# Fitting a nanobody to an adenine-specific DNA methylase domain

This site posed a problem of mixed chemistry: a binder had to cover nonpolar side chains while accommodating exposed backbone and charged groups, spread across helices, strands and loops. The target was a DNA methylase adenine-specific domain-containing protein from Enterobacterales. All structures and binding effects here were computed, not measured, and may be mistaken.

Target sequence: MLGLAQEPGDFLGSVFMRLELDNKDLQQFFTPWSVARMMAEMQLHDAAGLLQTQPFVTLCEPCCGAGCITLAAADVLRELGHDPLCSLWVYAIDIDPLATVMAYIQLSLSGIPAAVTIGNALHDDGNKRTRYTPAHYLGNWSARLREAELIAA

Starting nanobody: QVQLVESGGALVQPGGSLRLSCAASGFTLSISTTRWYRQAPGKEREWVATINLIGDYTAYEDSVKGRFTISRDDARNTVYLQMNSLKPEDTAVYYCAKEEGLILNHPSGYSWGQGTQVTVSS

Predicted complex (target, then binder):
Amino acid sequence: MLGLAQEPGDFLGSVFMRLELDNKDLQQFFTPWSVARMMAEMQLHDAAGLLQTQPFVTLCEPCCGAGCITLAAADVLRELGHDPLCSLWVYAIDIDPLATVMAYIQLSLSGIPAAVTIGNALHDDGNKRTRYTPAHYLGNWSARLREAELIAA
Amino acid sequence: QVQLVESGGALVQPGGSLRLSCAASGFTLSISTTRWYRQAPGKEREWVATINLIGDYTAYEDSVKGRFTISRDDARNTVYLQMNSLKPEDTAVYYCAKEEGLILNHPSGYSWGQGTQVTVSS
């Protein structure tokens, strides 16, 4: 329910805590918000400069967990005056299928355009499965990414 | 630190075929876009082909469309360039490049290999 959520951008972690899900494996996928913010600010340290010369940044989140650092990255961009739907695309990957389901739900509800992949970022065995968030489709990101690949060439 | 090694370059006759390989070691494998470039003597490096991050989109420079095919073997961490119907103007050193870093479309965020020589002459 809405009344007990304490931290913006980490709704799913708050729900798990209120439901008292006693599973230590699930807890390892959530990053405290202050840490997630610090890491996102480091990832995006030159993003303001980049967004003056290119229309968007593409961010890689290896070992993405439940997506908390990605949520924080979107907040960083909003604080810089950019709309993440238009200026941010995320590739998120984790080997744990439960982590990726949680990330997919969180990123989808938060309007973040992303590809969320179950797989090993270091040793690809061909068993990757990718799901795109609704914002990926809403922002026409397939076309935008393909155009950017041609221009970068 | 990512290391890229191209291989498969050779001397071939016009009309021949070659398959180039780009093998990667390090932490940049299946989560990055890979591109092939070539550089003829005295000319600037030019783009040849791209396979995107996910592997579901490929693109080619106009002069190689229909003759060259980029592909990826995720199990071997290797990207290939199959070159058919080779012409003398395809003579160049061929390089692969992978995007790396957390901002994938950073203008300076590429790792490059050392290149492999392809020579097409009778």

Numbering is sequential along each chain, not by an antibody scheme. Residues belong to the binder unless marked as the target's. Each step modified the running best, initially the starting nanobody, and was judged against it.

## Step 1: Leu102Phe + Asn105Tyr

In CDR3, Leu102 touched target Gln43 and Pro62 and paired backbones with target Cys60, while Asn105 hydrogen-bonded to the backbone of target Phe56 and Thr58. Basically, the pair pushed predicted binding sharply downward and was dropped. No reliable pose emerged; the rings may have crowded the target strand.

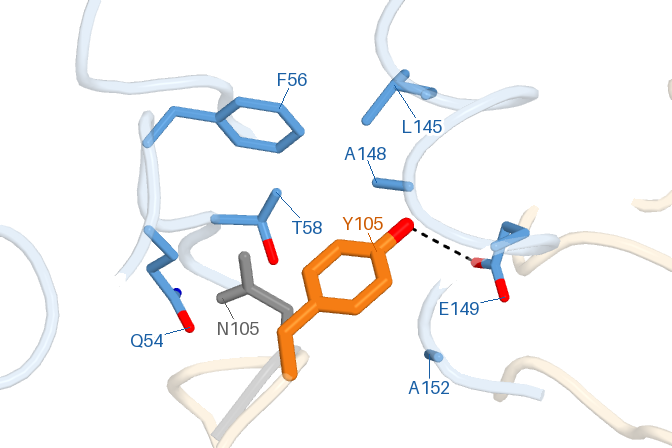
Asn105Tyr near target Gln54, Phe56 and Thr58, with the old side chain gray, the new one orange and target residues blue. Here and below, any dashes link polar atoms that lie close in one sampled model; the description keeps to bonds found in a majority of the models.

## Step 2: Leu29Trp + Tyr57Phe

Leu29 in CDR1 grazed target Ala121 and Leu122; Tyr57 in CDR2 rested against target Arg146. Under these replacements, predicted affinity went up, giving a new running best. Trp29 covered target Cys60, Pro62, Ala121 and Leu122, while Phe57 kept the old contact. Better filling of that nonpolar patch probably helped, though neither replacement was tested alone.

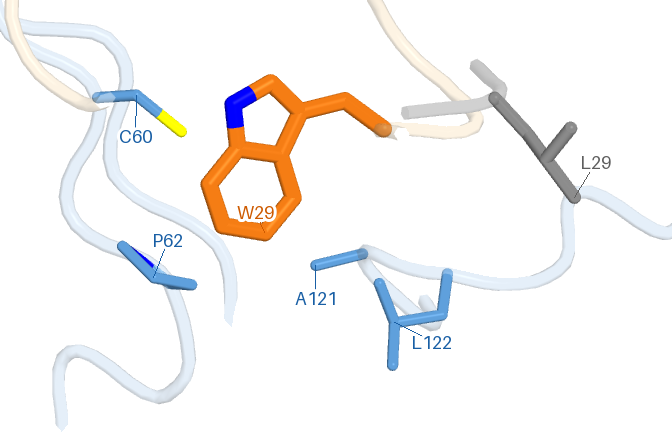
Leu29Trp with target Cys60, Pro62, Ala121 and Leu122.

## Step 3: Phe27Val + Ser30Asp

Phe27 lay against target Leu122, and Ser30 hydrogen-bonded to the backbone of target Asn120 and Ala121. The predicted consequence was weakened binding, so neither was kept. Val27 lost steady contact, and Asp30 traded serine's side-chain bonds for one to the backbone of target Asp124. Lost packing or neighboring negative charges could have been responsible.

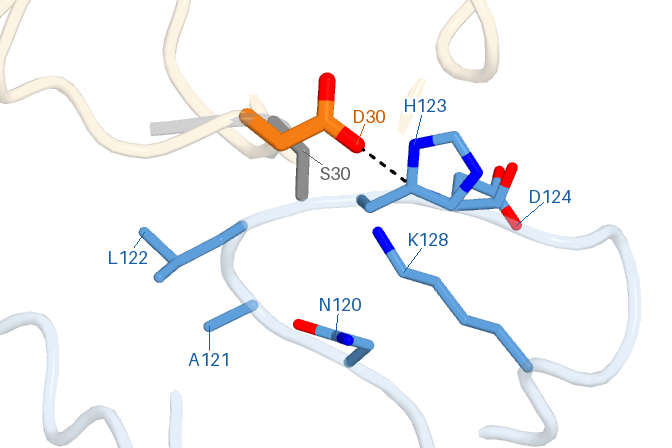
Ser30Asp beside target Asn120, Ala121 and Asp124.

## Step 4: Arg35Gly + Asn105Leu

Arg35 formed a salt bridge with target Glu149; Asn105 hydrogen-bonded to target Gln54, Phe56 and Thr58. In essence, the pair drove modelled binding far downward and was discarded. The complex could not be placed confidently, plausibly because neither new side chain could make those polar links.

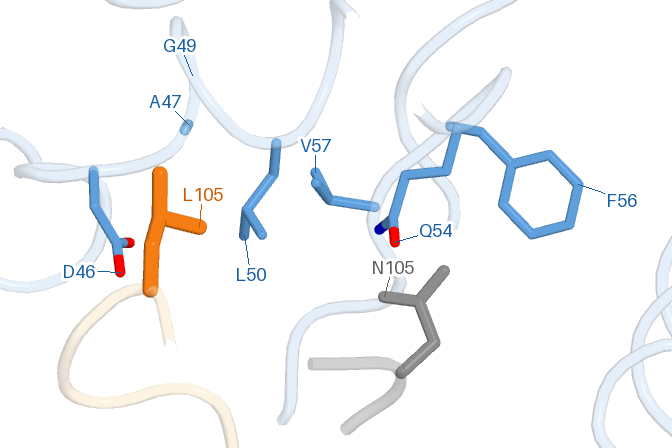
Asn105Leu laid onto the earlier design's pose, near target Gln54, Phe56 and Val57.

## Step 5: Ser30Thr + Leu53Asp

Ser30 bonded to the loop around target Ala121, and Leu53 in CDR2 touched target Tyr91. Under this pair, computed affinity fell steeply, and the running best stood. No dependable pose resulted. Branching beside the loop, or a charge against an aromatic surface, might have been costly.

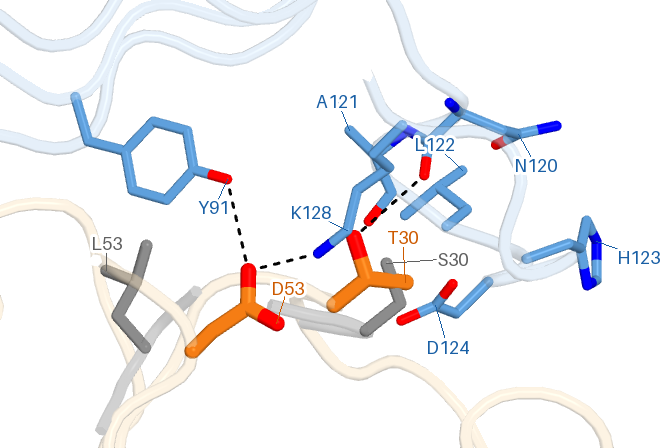
Ser30Thr + Leu53Asp with target Tyr91, Ala121 and Asp124.

## Step 6: Trp29Phe + Gly55Ile

Trp29 covered the patch around target Pro62 and Leu122; Gly55 in CDR2 had no lasting contact. The modelled consequence was strengthened binding, and both were carried forward. Phe29 kept tryptophan's partners, Ile55 reached target Leu145 and Arg146, and Asn52 gained a hydrogen bond to target Glu149. The added helix contacts likely helped, although the replacements were not separated.

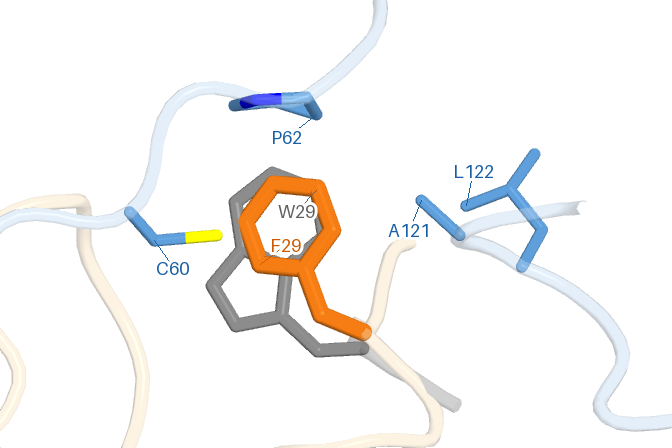
Trp29Phe against target Cys60, Pro62, Ala121 and Leu122.

## Step 7: Phe29Leu + His106Tyr

Phe29 occupied that same patch, while His106 hydrogen-bonded to target Asp46 and touched target Leu50. Basically, the pair pushed expected binding downward and was set aside. Leu29 retained only target Cys60, and Tyr106 only target Leu50. Thinner packing and the missing hydrogen bond were both plausible causes.

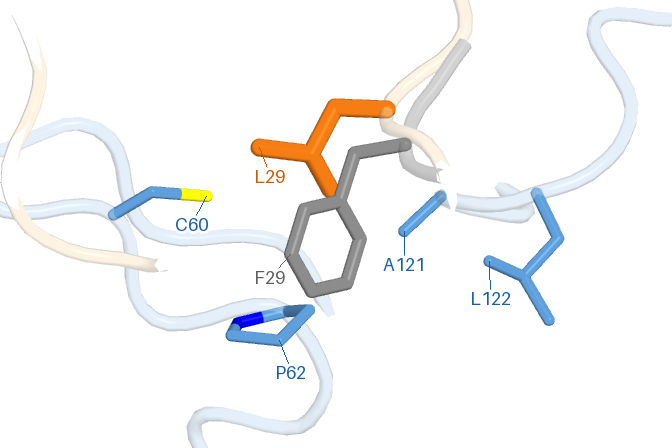
Phe29Leu with target Cys60, Pro62, Ala121 and Leu122.

## Step 8: Arg35Leu + Leu102Val

Arg35 paired with target Glu149 and touched target Ala152; Leu102 met target Gln43, Cys60 and Pro62. Under these replacements, predicted affinity plunged, and neither was retained. The pose was uncertain, but leucine could not form the salt bridge, and the shorter valine may have fitted poorly.

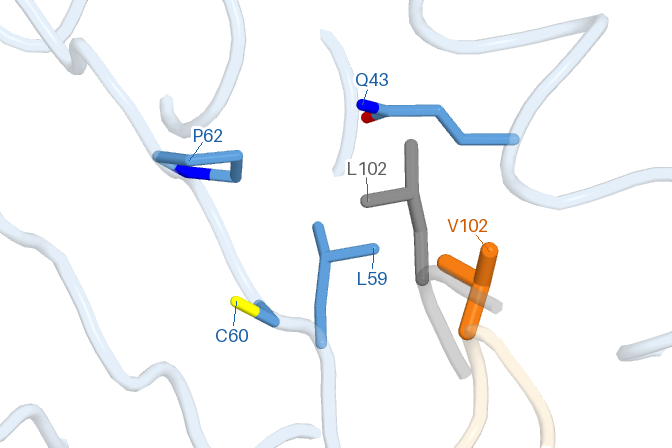
Leu102Val near target Gln43, Cys60 and Pro62.

## Step 9: Thr28Val + Pro107Met

Thr28 skimmed target Ala121 and Leu122, and Pro107 sat against target Leu50. The computed consequence was weaker binding, leaving the running best unchanged. Val28 stayed peripheral, Met107 merely brushed target Ala152, and His106 lost its bond to target Asp46. Proline may have been holding this stretch of CDR3 in shape.

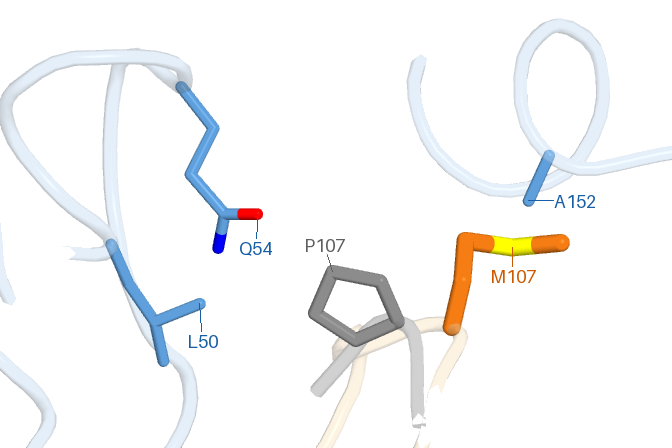
Pro107Met with target Leu50, Gln54 and Ala152.

## Step 10: Arg35Tyr + Asn105Tyr

Arg35 bridged to target Glu149, and Asn105 bonded to the backbone of target Phe56 and Thr58. In short, the tyrosines sent predicted binding far downward and were dropped. No trustworthy pose was found. Tyrosine's hydroxyl presumably could not stand in for arginine's charge or asparagine's compact amide.

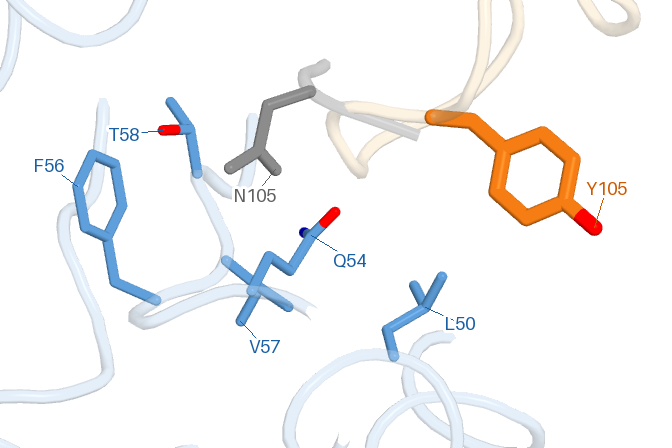
Asn105Tyr laid onto the earlier design's pose, beside target Phe56, Val57 and Thr58.

## Step 11: Leu53Pro + Glu99Ser

Leu53 by now only grazed target Asp124, while Glu99 in CDR3 lay near the likewise negative target Glu149. Under this pair, modelled affinity rose, and the variant became the running best. Neither new residue held a steady contact, but Asn105 regained hydrogen bonds to target Thr58. Relief of charge repulsion was a likely reason, though proline may also have stiffened CDR2.

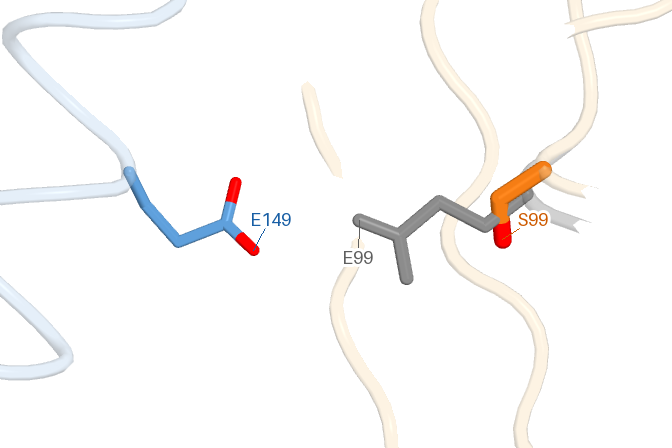
Glu99Ser beside target Glu149.

## Step 12: Ser30Arg + Ile55Gly

Ser30 hydrogen-bonded to target Ala121 and Lys128; Ile55 leaned on target Leu145 and Arg146. The predicted consequence was greatly weakened binding, and the pair was rejected. Arg30 touched only target Leu122, Gly55 held nothing, and Phe29 lost target Pro62 and Ala121. Loosening at both loop and helix probably contributed.

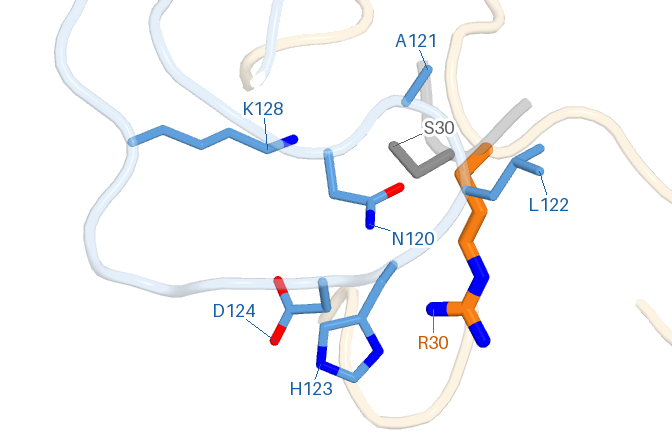
Ser30Arg with target Ala121, Leu122 and Lys128.

## Step 13: Ile55Met + Ile103Leu

Ile55 contacted target Leu145 and Arg146, and Ile103 nestled against target Leu50 and Val57. Basically, these replacements pushed computed binding steeply downward and were not kept. Met55 spread to partners including target Trp89, Tyr132 and His136, whereas Leu103 made only glancing contacts. Isoleucine's shape at 103 may have mattered, though methionine could have shared the blame.

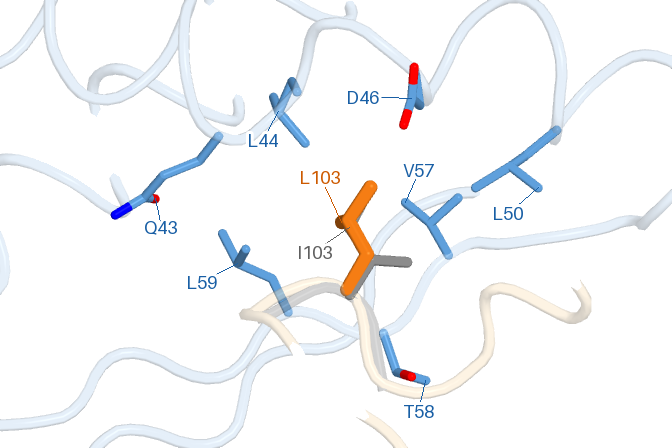
Ile103Leu among target Gln43, Leu50, Val57 and Leu59.

## Step 14: Arg35Gly + Pro107Thr

Arg35 engaged target Glu149 and Ala152, while Pro107 touched target Leu50. Under this pair, expected affinity went far down, so the running best stayed. With no credible pose, a lost salt bridge and a looser CDR3 remained conjectures.

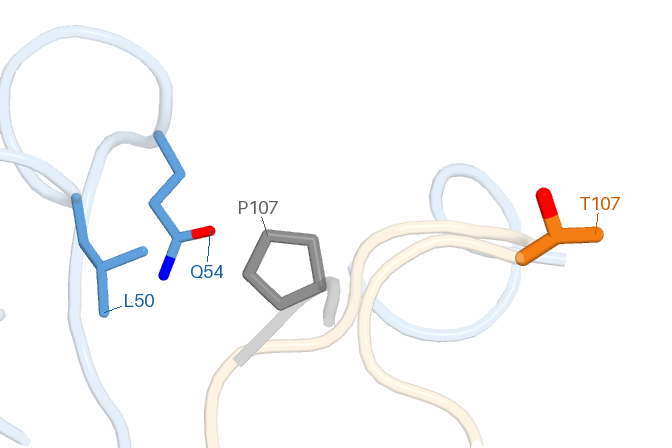
Pro107Thr laid onto the earlier design's pose, near target Leu50 and Gln54.

## Step 15: Leu102Ile + Asn105Tyr

Leu102 paired backbones with target Cys60, and Asn105 bonded to target Phe56 and Thr58. The modelled consequence was much weaker binding, and both were discarded. Ile102 just brushed target Thr58, Tyr105 lay against target Gln54 and Ile151, and Ile103 lost its packing. CDR3 had apparently slipped from the strand.

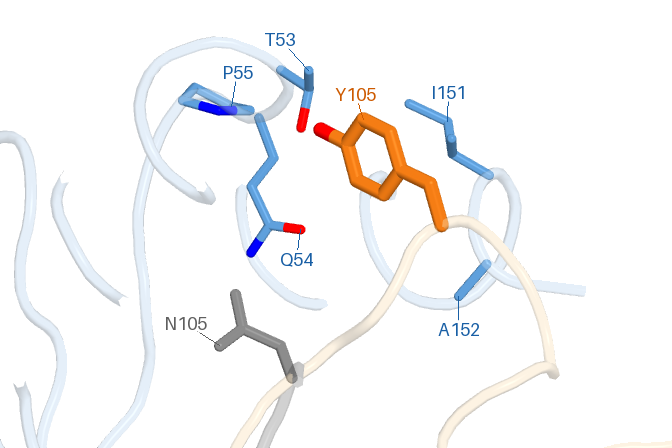
Asn105Tyr near target Gln54 and Ile151, with the old binder laid onto the new pose.

## Step 16: Phe29Val + Ile103His

Phe29 covered target Pro62, Ala121 and Leu122; Ile103 met target Leu50 and Val57. In essence, the pair drove predicted binding sharply downward and was dropped. Val29 had no steady partner, His103 hydrogen-bonded to target Thr58, and Ser30 and Leu102 lost their backbone pairings. The nonpolar packing had probably supported those neighboring bonds.

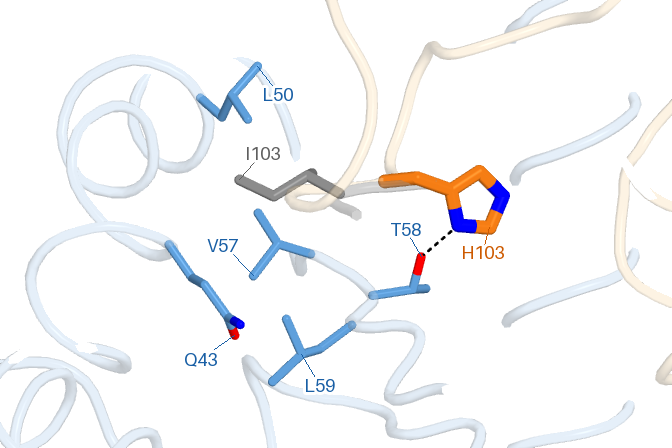
Ile103His with target Leu50, Val57 and Thr58.

## Step 17: Ser30Tyr + Arg35His

Ser30 bonded to target Ala121 and Lys128, and Arg35 to target Glu149 and Ala152. Under these replacements, computed affinity fell heavily, and neither was adopted. Tyr30 lay along the target loop without serine's hydrogen bonds, while His35 made no stable contact. Histidine was likely too short and too weakly charged to substitute, though either loss could have mattered.

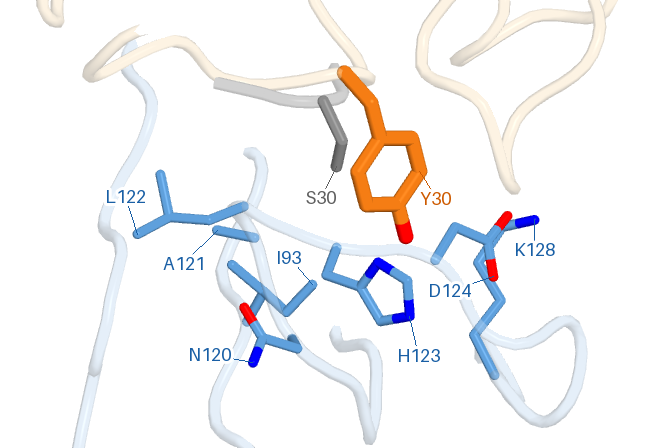
Ser30Tyr beside target Ala121, His123, Asp124 and Lys128.

## The resulting design

The overall best came from step 11 and carried Leu29Phe + Leu53Pro + Gly55Ile + Tyr57Phe + Glu99Ser. It was predicted to bind far better than the start, with a confidently modelled interface.

Final sequence: QVQLVESGGALVQPGGSLRLSCAASGFTFSISTTRWYRQAPGKEREWVATINPIIDFTAYEDSVKGRFTISRDDARNTVYLQMNSLKPEDTAVYYCAKSEGLILNHPSGYSWGQGTQVTVSS

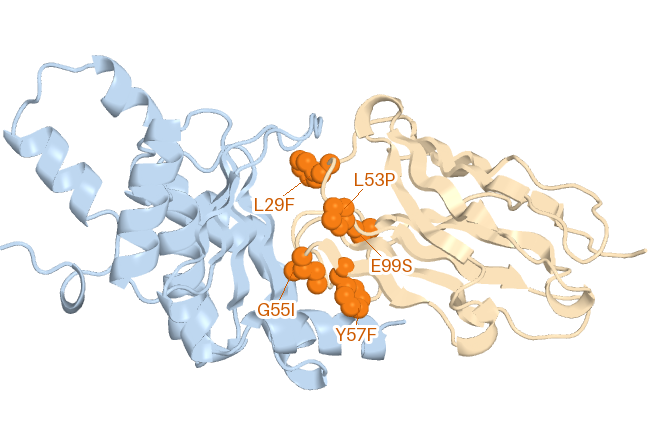
The whole final complex, target pale blue and binder pale orange, with side chains that differ from the start as orange spheres.

## What this target wants

Replacements always came in pairs, so preferences at single positions remained inferences. The predictions favored a CDR3 laid along the target strand, with Leu102 and Leu104 pairing backbones with target Cys60 and Thr58, and the small amide of Asn105 bonding to target Phe56 and Thr58. Branched Ile103 and rigid Pro107 covered target Leu50, while His106 bonded to target Asp46.

Elsewhere they favored aromatic rings at 27 and 29 around target Leu122, a small hydrogen-bonding serine at 30, and isoleucine at 55 against target Leu145 and Arg146. Near target Glu149, they preferred a long, positive arginine at 35 and a neutral residue at 99.

They disfavored variants that removed Arg35, enlarged Ser30, put aliphatic residues at 29 or swapped Asn105 for leucine or tyrosine. Even conservative replacements at 102 and 103 appeared only in designs with much weaker predicted binding, suggesting that this strand called for a particular shape as well as a nonpolar surface.